# Shaping a minibinder against a tetratricopeptide repeat protein

The binder covers a largely helical surface of its target, a tetratricopeptide repeat protein, where alanines and larger hydrophobic side chains lie among arginines and acidic residues. It is a 74-residue minibinder that meets this surface with its first two helices. Nothing here has been measured: the structures and all effects on binding are computed predictions.

Target sequence: MNHSANINHDAVLRARVALLGSAKPSVRERVAAYRVLAQVSPLAYLPLLSAALWKYSRYEFAHRPDIALALRAESVAAARRVYAMEPGRADLLVTALIHYREQLVLMDRREEARGVEEEITRMGSGGR

Starting design: SEEEEFIRILAQFPDALIEIDEELEEELSEESEELISEMASIIASAFANPEKREEEIEKLAKIFPKLLSSLASQ

The two are predicted to dock like this:
């Protein structure tokens, strides 16, 4: 009786097979698999997901800064979840926030970028 | 958890936008492009602001049908 799990076990199996069956999965394939696998193994896959979302944003969506920003926001959300579970991983969250701020600056969204910079500074000073 | 459920739901929207952008790239009307940009902004806000996440998901539920309608009229 595992109905409360709300996890698509077929999707988990397919994600594991996709990663094992490809010698060099694309960043798009890795993001898709890590989104699924993070549901069952968050500490193993959320760091991988955060990094892959940034790479996906950076290398494939320079022409769509709006989509790039959404992917970097998801990267931050993944890193926050890791930090909530492992406070020693503030480094992952700071990295994701730097990338998100960088995208906001590229989009000339300076007030929002300033707010993100303030958060980065607070994390670096130990003012958590 | 409830937050994990919201994150899982939200993660489906970037994929939907990417598929639309890839398949219809040069065929997108100005209205459709504006709706995609607005959706991307809402998605970013939902991920970045946990306390607004449910509100932002509700916005996506209203705007996505408008995008589909705009695409169908092209």
């Amino acid at each position: 009786m595992n109905h409360s799990a709300n996890i698509n076990h077929d999707a988990v199996l397919r994600a594991r097979v996709a990663l094992l069956g490809s010698a060099k999965p694309s960043v798009r394939e890795r993001v898709a698999a890590y989104r699924v696998l993070a549901q069952v193994s968050p500490l193993a896959y959320l760091p991988l997901l955060s990094a892959a979302l940034w790479k996906y944003s950076r290398y494939e969506f320079a022409h769509r800064p709006d989509i790039a920003l959404a992917l970097r926001a998801e990267s931050v959300a993944a890193a926050r979840r890791v930090y909530a579970m492992e406070p020693g991983r503030a480094d992952l969250l700071v990295t994701a926030l730097i990338h998100y701020r960088e995208q906001l600056v590229l989009m000339d969204r300076r007030e929002e970028a300033r707010g993100v910079e303030e958060e980065i500074t607070r994390m670096g000073s130990g003012g958590r | 958890s409830e937050e994990e459920e919201f994150i899982r739901i939200l993660a489906q929207f970037p994929d939907a936008l990417i598929e639309i952008d890839e398949e219809l790239e040069e065929e997108l009307s100005e209205e459709s492009e504006e709706l995609i940009s607005e959706m991307a902004s809402i998605i970013a806000s939902a991920f970045a602001n946990p306390e607004k996440r449910e509100e932002e998901i509700e916005k996506l539920a209203k705007i996505f049908p408008k995008l589909l309608s705009s695409l169908a009229s092209q």

Each variant is compared with the running best, initially the starting design. Edits always refer to binder residues and carry forward only where stated.

## 1. I18M

Problem: What does I18M do in the binder's first helix?

Solution: Predicted affinity falls sharply. Binder Ile18 nestles against target Tyr56, Phe61 and Ile67, while methionine keeps only the two aromatic partners. A new salt bridge from binder Glu33 to target Arg64 does not compensate, suggesting that the branched shape matters.

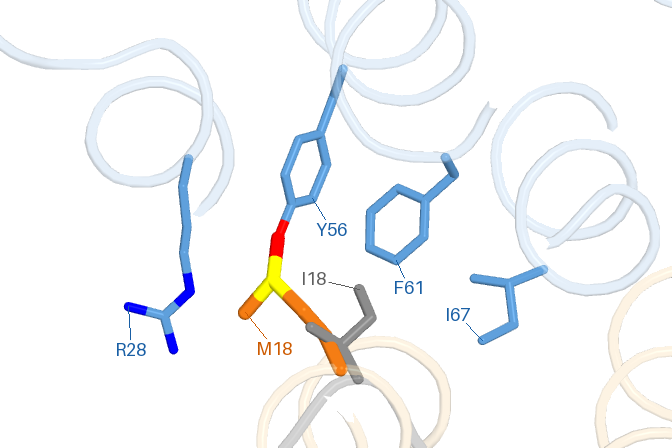
I18M, with the old side chain in gray, the new in orange, and target Arg28, Tyr56, Phe61 and Ile67 in blue. In every panel, a dashed line is a polar contact in that particular model; the text goes by what most predictions agree on, which may be fewer bonds.

## 2. I18W

Problem: How does an aromatic side chain, I18W, fare at the same position?

Solution: This variant is predicted to bind much more weakly. Tryptophan keeps target Phe61 and Ile67 but trades Tyr56 for Arg64. Binder Phe13 and Pro14 gain contacts, while binder Glu4 and Glu22 lose their salt bridges to target Arg81 and Arg28. The bulky ring probably shifts how the helix sits.

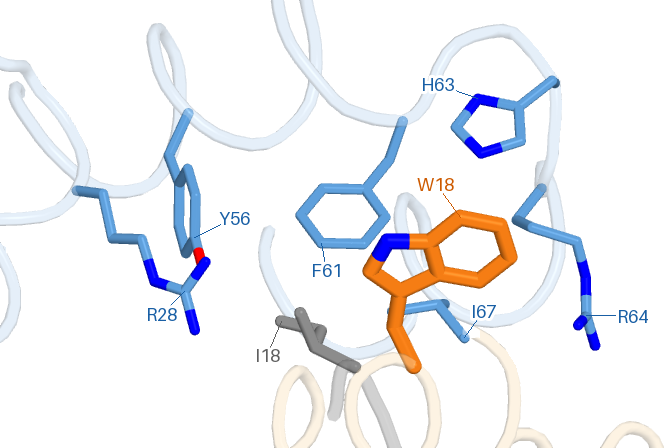
I18W among target Tyr56, Phe61, Arg64 and Ile67.

## 3. E3D

Problem: What follows from E3D, which shortens an acid near the start of the first helix?

Solution: The modelled interaction gets weaker. Neither residue holds a lasting contact with the target, so the interface offers no explanation. Aspartate's lower helix propensity is one possible cause.

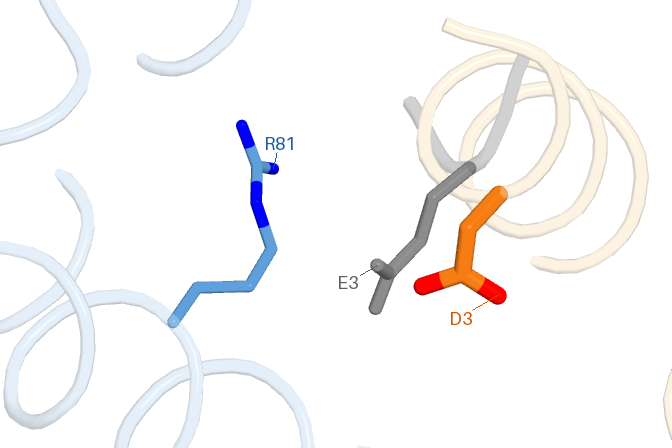
E3D shown with target Arg81.

## 4. A44E

Problem: How does A44E, an added charge in the second helix, affect the design?

Solution: It is predicted to weaken binding greatly. Binder Ala44 rests against target Leu69 and Ala70. Glutamate keeps both, reaches target Ala73 and hydrogen-bonds to Tyr100, while binder Glu19 gains a salt bridge to target Arg28. The cost of burying a carboxylate in a tight, nonpolar spot probably outweighs these additions.

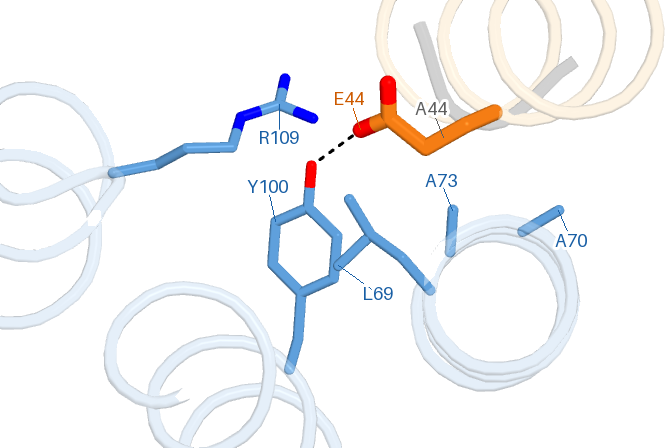
A44E beside target Leu69, Ala70, Ala73 and Tyr100.

## 5. S37A

Problem: What happens when S37A removes a hydroxyl from the second helix?

Solution: Predicted affinity falls. Binder Ser37 hydrogen-bonds to target Asp66, whereas alanine only grazes it. A methyl group cannot donate a hydrogen bond, which likely accounts for the difference.

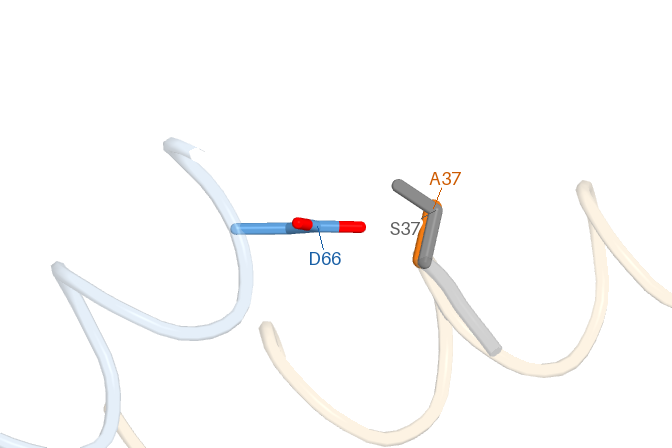
S37A next to target Asp66.

## 6. D15Y

Problem: D15Y exchanges an acid for an aromatic ring in the first helix; with what result?

Solution: The variant is expected to be a much weaker binder. Binder Asp15 forms a salt bridge with target Arg35. Tyrosine lies against target Ala32 and Arg35, hydrogen-bonding to the alanine's backbone and to the arginine. These neutral contacts appear to be a poor substitute for the charge pair.

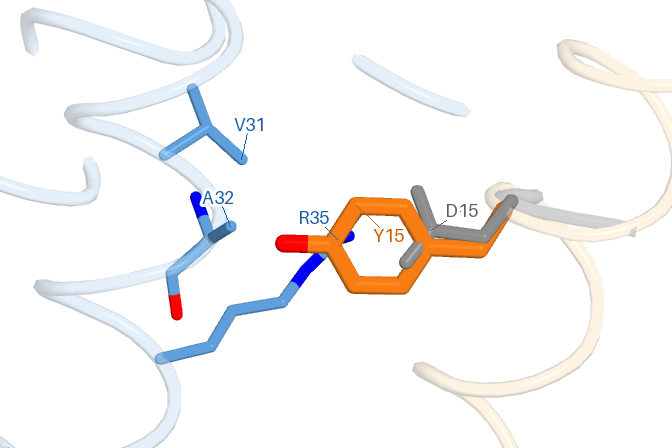
D15Y with target Val31, Ala32 and Arg35.

## 7. A44I

Problem: What does a branched hydrophobic side chain, A44I, do in the second helix?

Solution: The modelled interaction gets far weaker. Alanine fits against target Leu69 and Ala70, but the isoleucine variant cannot be placed reliably, so its contacts are unknown. Together with A44E, this suggests too little room for a larger residue, charged or not.

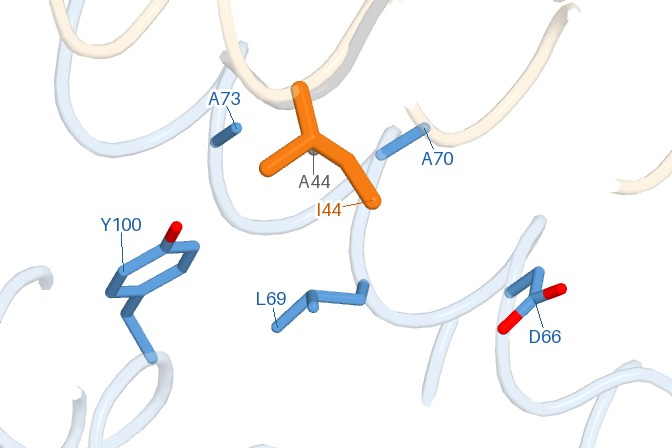
A44I shown with target Asp66, Leu69, Ala70, Ala73 and Tyr100.

## 8. E22D

Problem: How does E22D, the same charge on a shorter side chain, fare in the first helix?

Solution: The design is predicted to bind more weakly. Both acids form a salt bridge with target Arg28, so no lost partner explains the result. Glutamate may reach the arginine more comfortably or support the helix better.

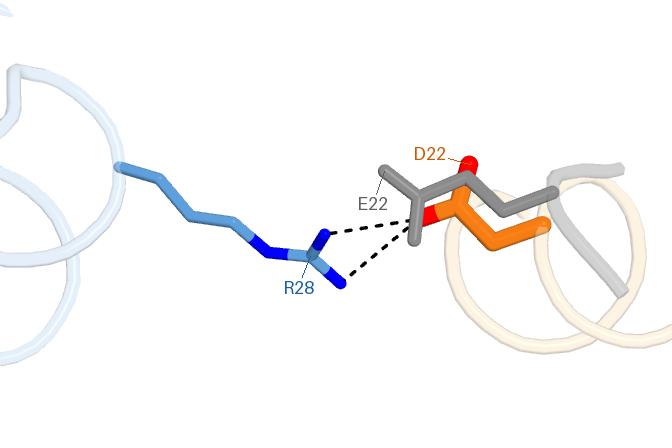
E22D beside target Arg28.

## 9. P65A

Problem: What is the effect of P65A, which replaces a proline in the third helix?

Solution: Predicted affinity is essentially unchanged. Neither proline nor alanine engages the target consistently, which fits a position away from the interface. The running best keeps its proline.

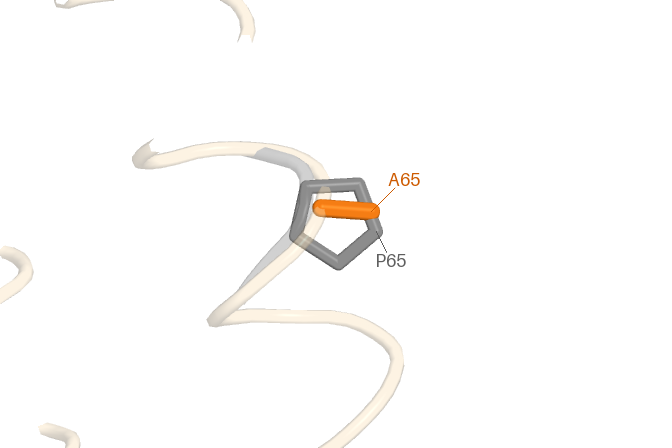
P65A, with no target residue near enough to draw.

## 10. F47Y

Problem: What comes of F47Y, which adds a hydroxyl to a ring in the second helix?

Solution: Predicted affinity falls steeply. Both rings lie over target Ala73, Glu74 and Ala77, so the contacts alone do not explain it. The hydroxyl may be shielded from water without finding a hydrogen-bond partner.

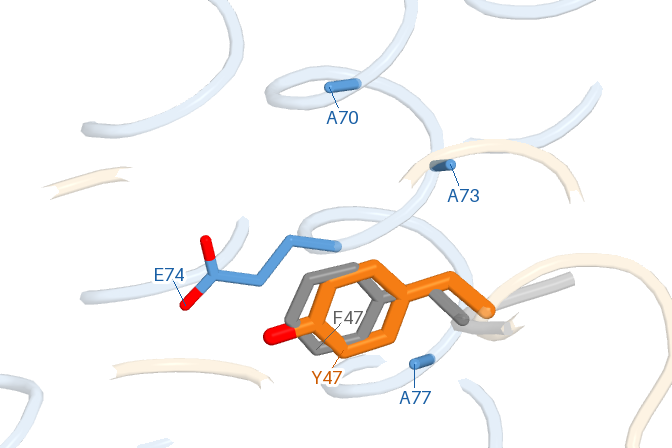
F47Y with target Ala70, Ala73, Glu74 and Ala77.

## 11. A40E

Problem: How does the design respond to A40E in the second helix?

Solution: It is expected to be a far weaker binder. Binder Ala40 sits against target Asp66, and no dependable bound arrangement emerges for the variant. A longer, negative side chain would plausibly both crowd and repel that aspartate.

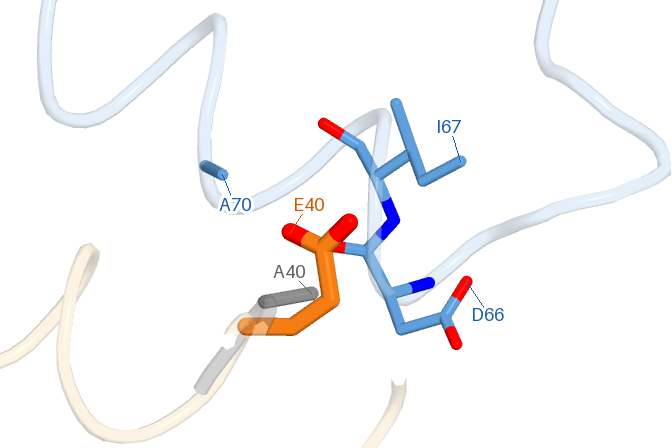
A40E laid onto the earlier design's pose, with target Asp66, Ile67 and Ala70.

## 12. F47H

Problem: What does F47H, a smaller and more polar ring, do in the second helix?

Solution: This edit is predicted to weaken binding substantially. Histidine retains phenylalanine's contacts with target Ala73, Glu74 and Ala77, but binder Ile18 loses touch with target Ile67. As with tyrosine, ring polarity seems ill suited to this alanine-rich patch.

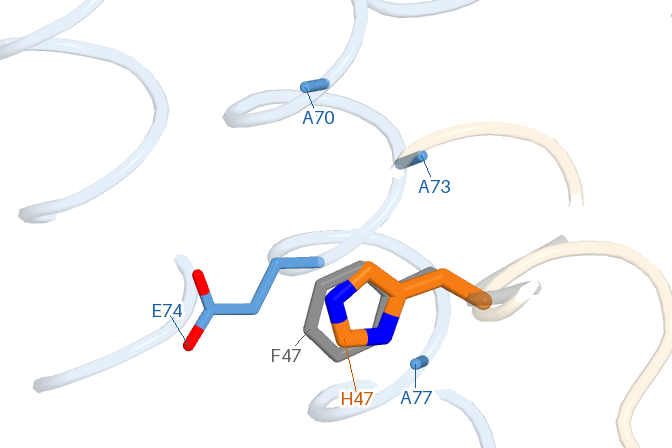
F47H near target Ala70, Ala73, Glu74 and Ala77.

## 13. E19D

Problem: What happens when E19D shortens another acid in the first helix?

Solution: The modelled interaction gets weaker. Binder Glu19 only brushes target Arg28, while aspartate forms a salt bridge with it, so the contacts do not account for the decline. A cost to helix stability could be responsible, as proposed for E3D and E22D.

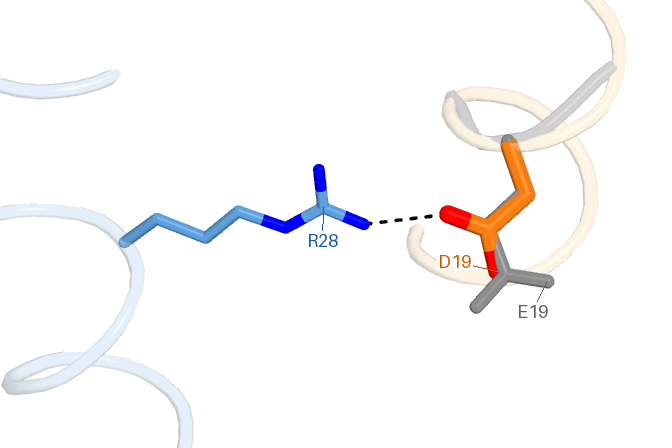
E19D alongside target Arg28.

## 14. A48W

Problem: How does A48W, a large ring in the second helix, perform?

Solution: The variant is predicted to bind more weakly. Binder Ala48 scarcely reaches target Ala73, Arg80 and Tyr100; tryptophan extends to target Val76, Leu97, Tyr100 and Val116. Elsewhere, binder Ala11 meets target Arg35, but binder Ile18 parts from target Ile67. Accommodating the rigid ring may disturb the wider fit.

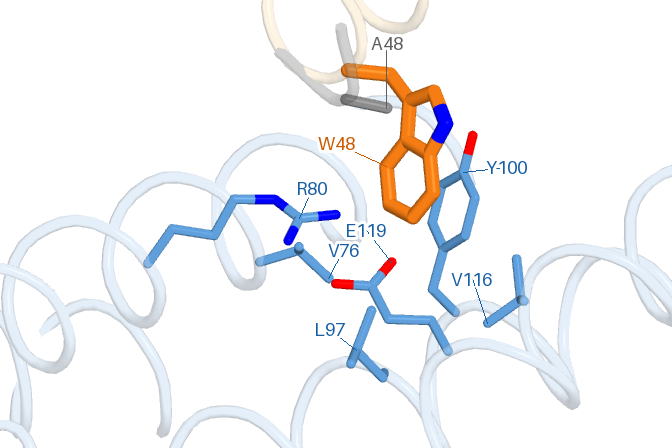
A48W among target Val76, Arg80, Leu97, Tyr100 and Val116.

## 15. R8A

Problem: What results from R8A, which trims a positive side chain in the first helix?

Solution: The edit is predicted to weaken binding. Binder Arg8 leans against target Gln39, whereas alanine has no persistent partner. The arginine's reach probably supplies useful contact, although its charge may also contribute.

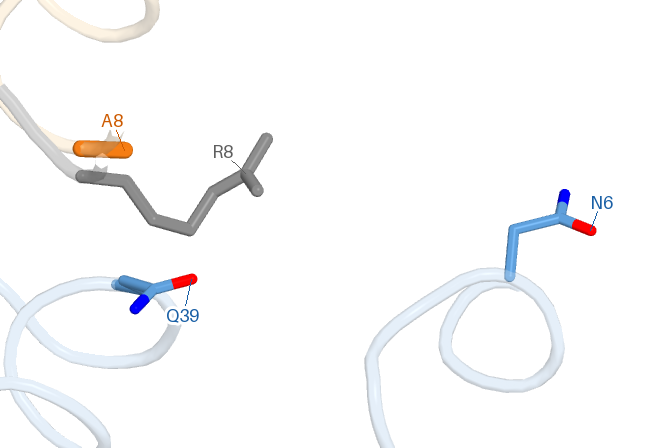
R8A with target Asn6 and Gln39.

## 16. F47W

Problem: How does F47W, an enlarged ring in the second helix, compare with the running best?

Solution: Predicted affinity falls, though less than with tyrosine or histidine. Tryptophan still covers target Ala73, Glu74 and Ala77, but the salt bridge from binder Glu4 to target Arg81 disappears. Its mostly nonpolar face may suit the patch while its bulk unsettles the surroundings.

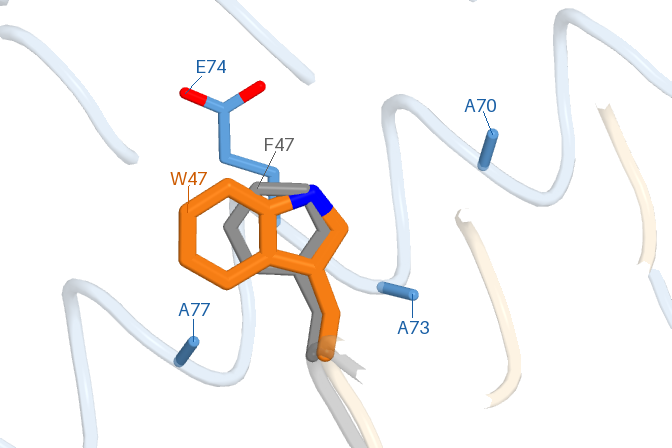
F47W beside target Ala70, Ala73, Glu74 and Ala77.

## 17. A48M

Problem: What does A48M, a flexible hydrophobic side chain, do in the second helix?

Solution: Predicted affinity rises, and A48M enters the running best. Where alanine makes only glancing contact, methionine settles against target Ala73, Val76 and Tyr100. Binder Ile18 also gains target Leu71. Unlike tryptophan, methionine can presumably bend to fill the space without straining the rest of the interface.

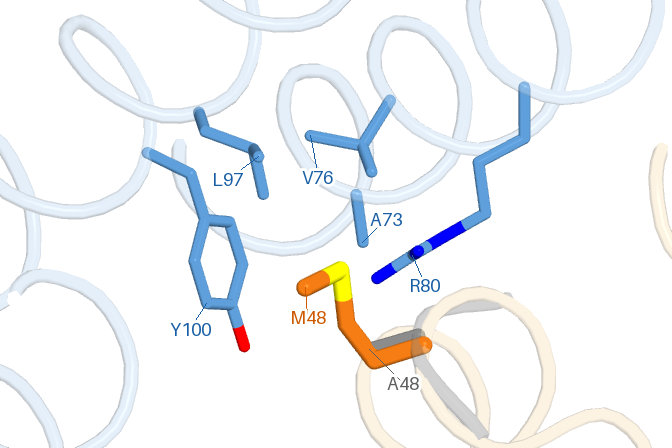
A48M among target Ala73, Val76, Arg80, Leu97 and Tyr100.

## 18. A11Q

Problem: With A48M in place, how does A11Q in the first helix fare?

Solution: The variant is predicted to bind more tightly and becomes the running best. Binder Ala11 hardly reaches target Arg35 and Glu74; glutamine lies along the arginine and hydrogen-bonds to the glutamate. A long, neutral amide seems well matched to a site flanked by opposite charges.

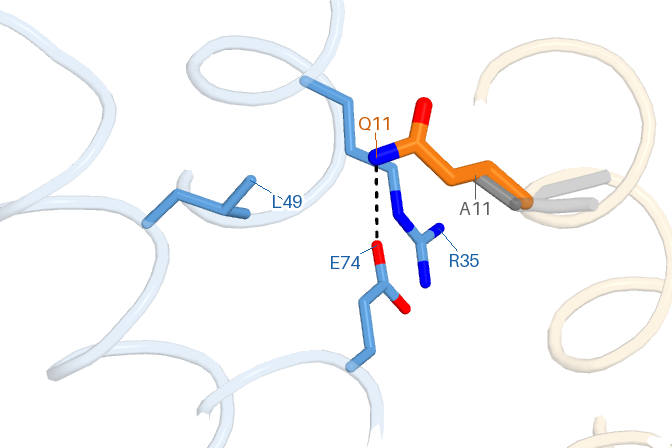
A11Q with target Arg35, Leu49 and Glu74.

## 19. P14L

Problem: What happens when P14L, in the first helix, joins A11Q/A48M?

Solution: The modelled interaction gets stronger, and the edit is kept. Binder Pro14 skims target Arg35, Leu71 and Glu74, whereas leucine fits against target Ala70 and Leu71. Binder Gln11 adds close contact with target Glu74, and binder Ala40 with target Ile67. The hydrogen bond from binder Ser37 to target Asp66 reappears, while binder Arg8 leaves target Gln39. Added nonpolar contact and a more regular helix may both contribute.

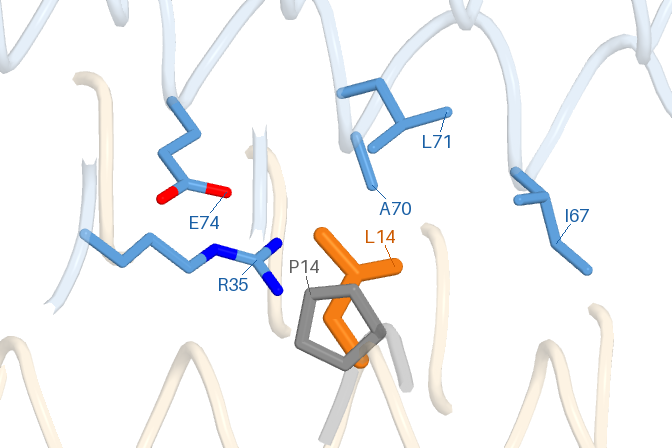
P14L near target Arg35, Ile67, Ala70, Leu71 and Glu74.

## What this target wants from a binder

The best design overall carries A11Q/P14L/A48M. It is predicted to bind much more tightly than the starting design, and its interface is modelled with confidence.

Final design: SEEEEFIRILQQFLDALIEIDEELEEELSEESEELISEMASIIASAFMNPEKREEEIEKLAKIFPKLLSSLASQ

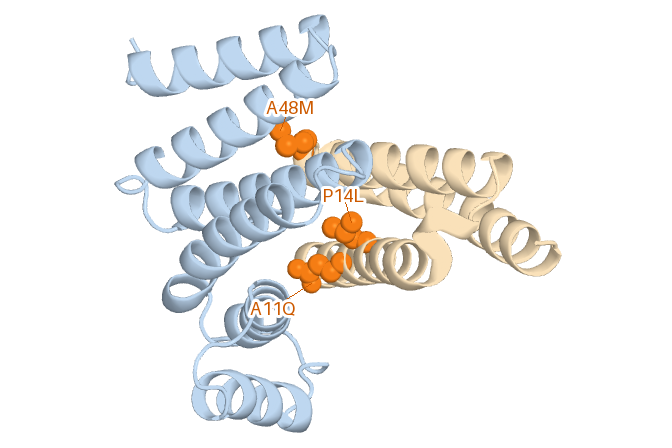
The whole final complex, with the target in pale blue, the binder in pale orange and the side chains that differ from the start as orange spheres.

The predictions favor a closely fitted hydrophobic center. Binder position 18 prefers isoleucine against target Tyr56, Phe61 and Ile67, and position 47 prefers phenylalanine over target Ala73, Glu74 and Ala77. Binder positions 40 and 44 favor small alanines where the helices meet. There is room for medium-sized nonpolar residues at binder positions 14 and 48: leucine against target Ala70 and Leu71, and methionine against target Ala73, Val76 and Tyr100.

Around this center, the predictions favor complementary polar groups. Binder Glu4, Asp15, Asp21 and Glu22 pair with target Arg81, Arg35, Arg64 and Arg28, respectively, although positions 4 and 21 are untested by edits. Binder Gln11 and Ser37 supply hydrogen bonds to target Glu74 and Asp66.

On the binder, the predictions argue against larger or charged residues at 40 and 44, polar rings at 47, tryptophan at 18, 47 or 48, giving up the acid at 15 or the hydroxyl at 37, trimming Arg8, and shortening the glutamates at 3, 19 and 22. Extra contacts appear to help only when the new side chain suits both the space and the chemistry of its site.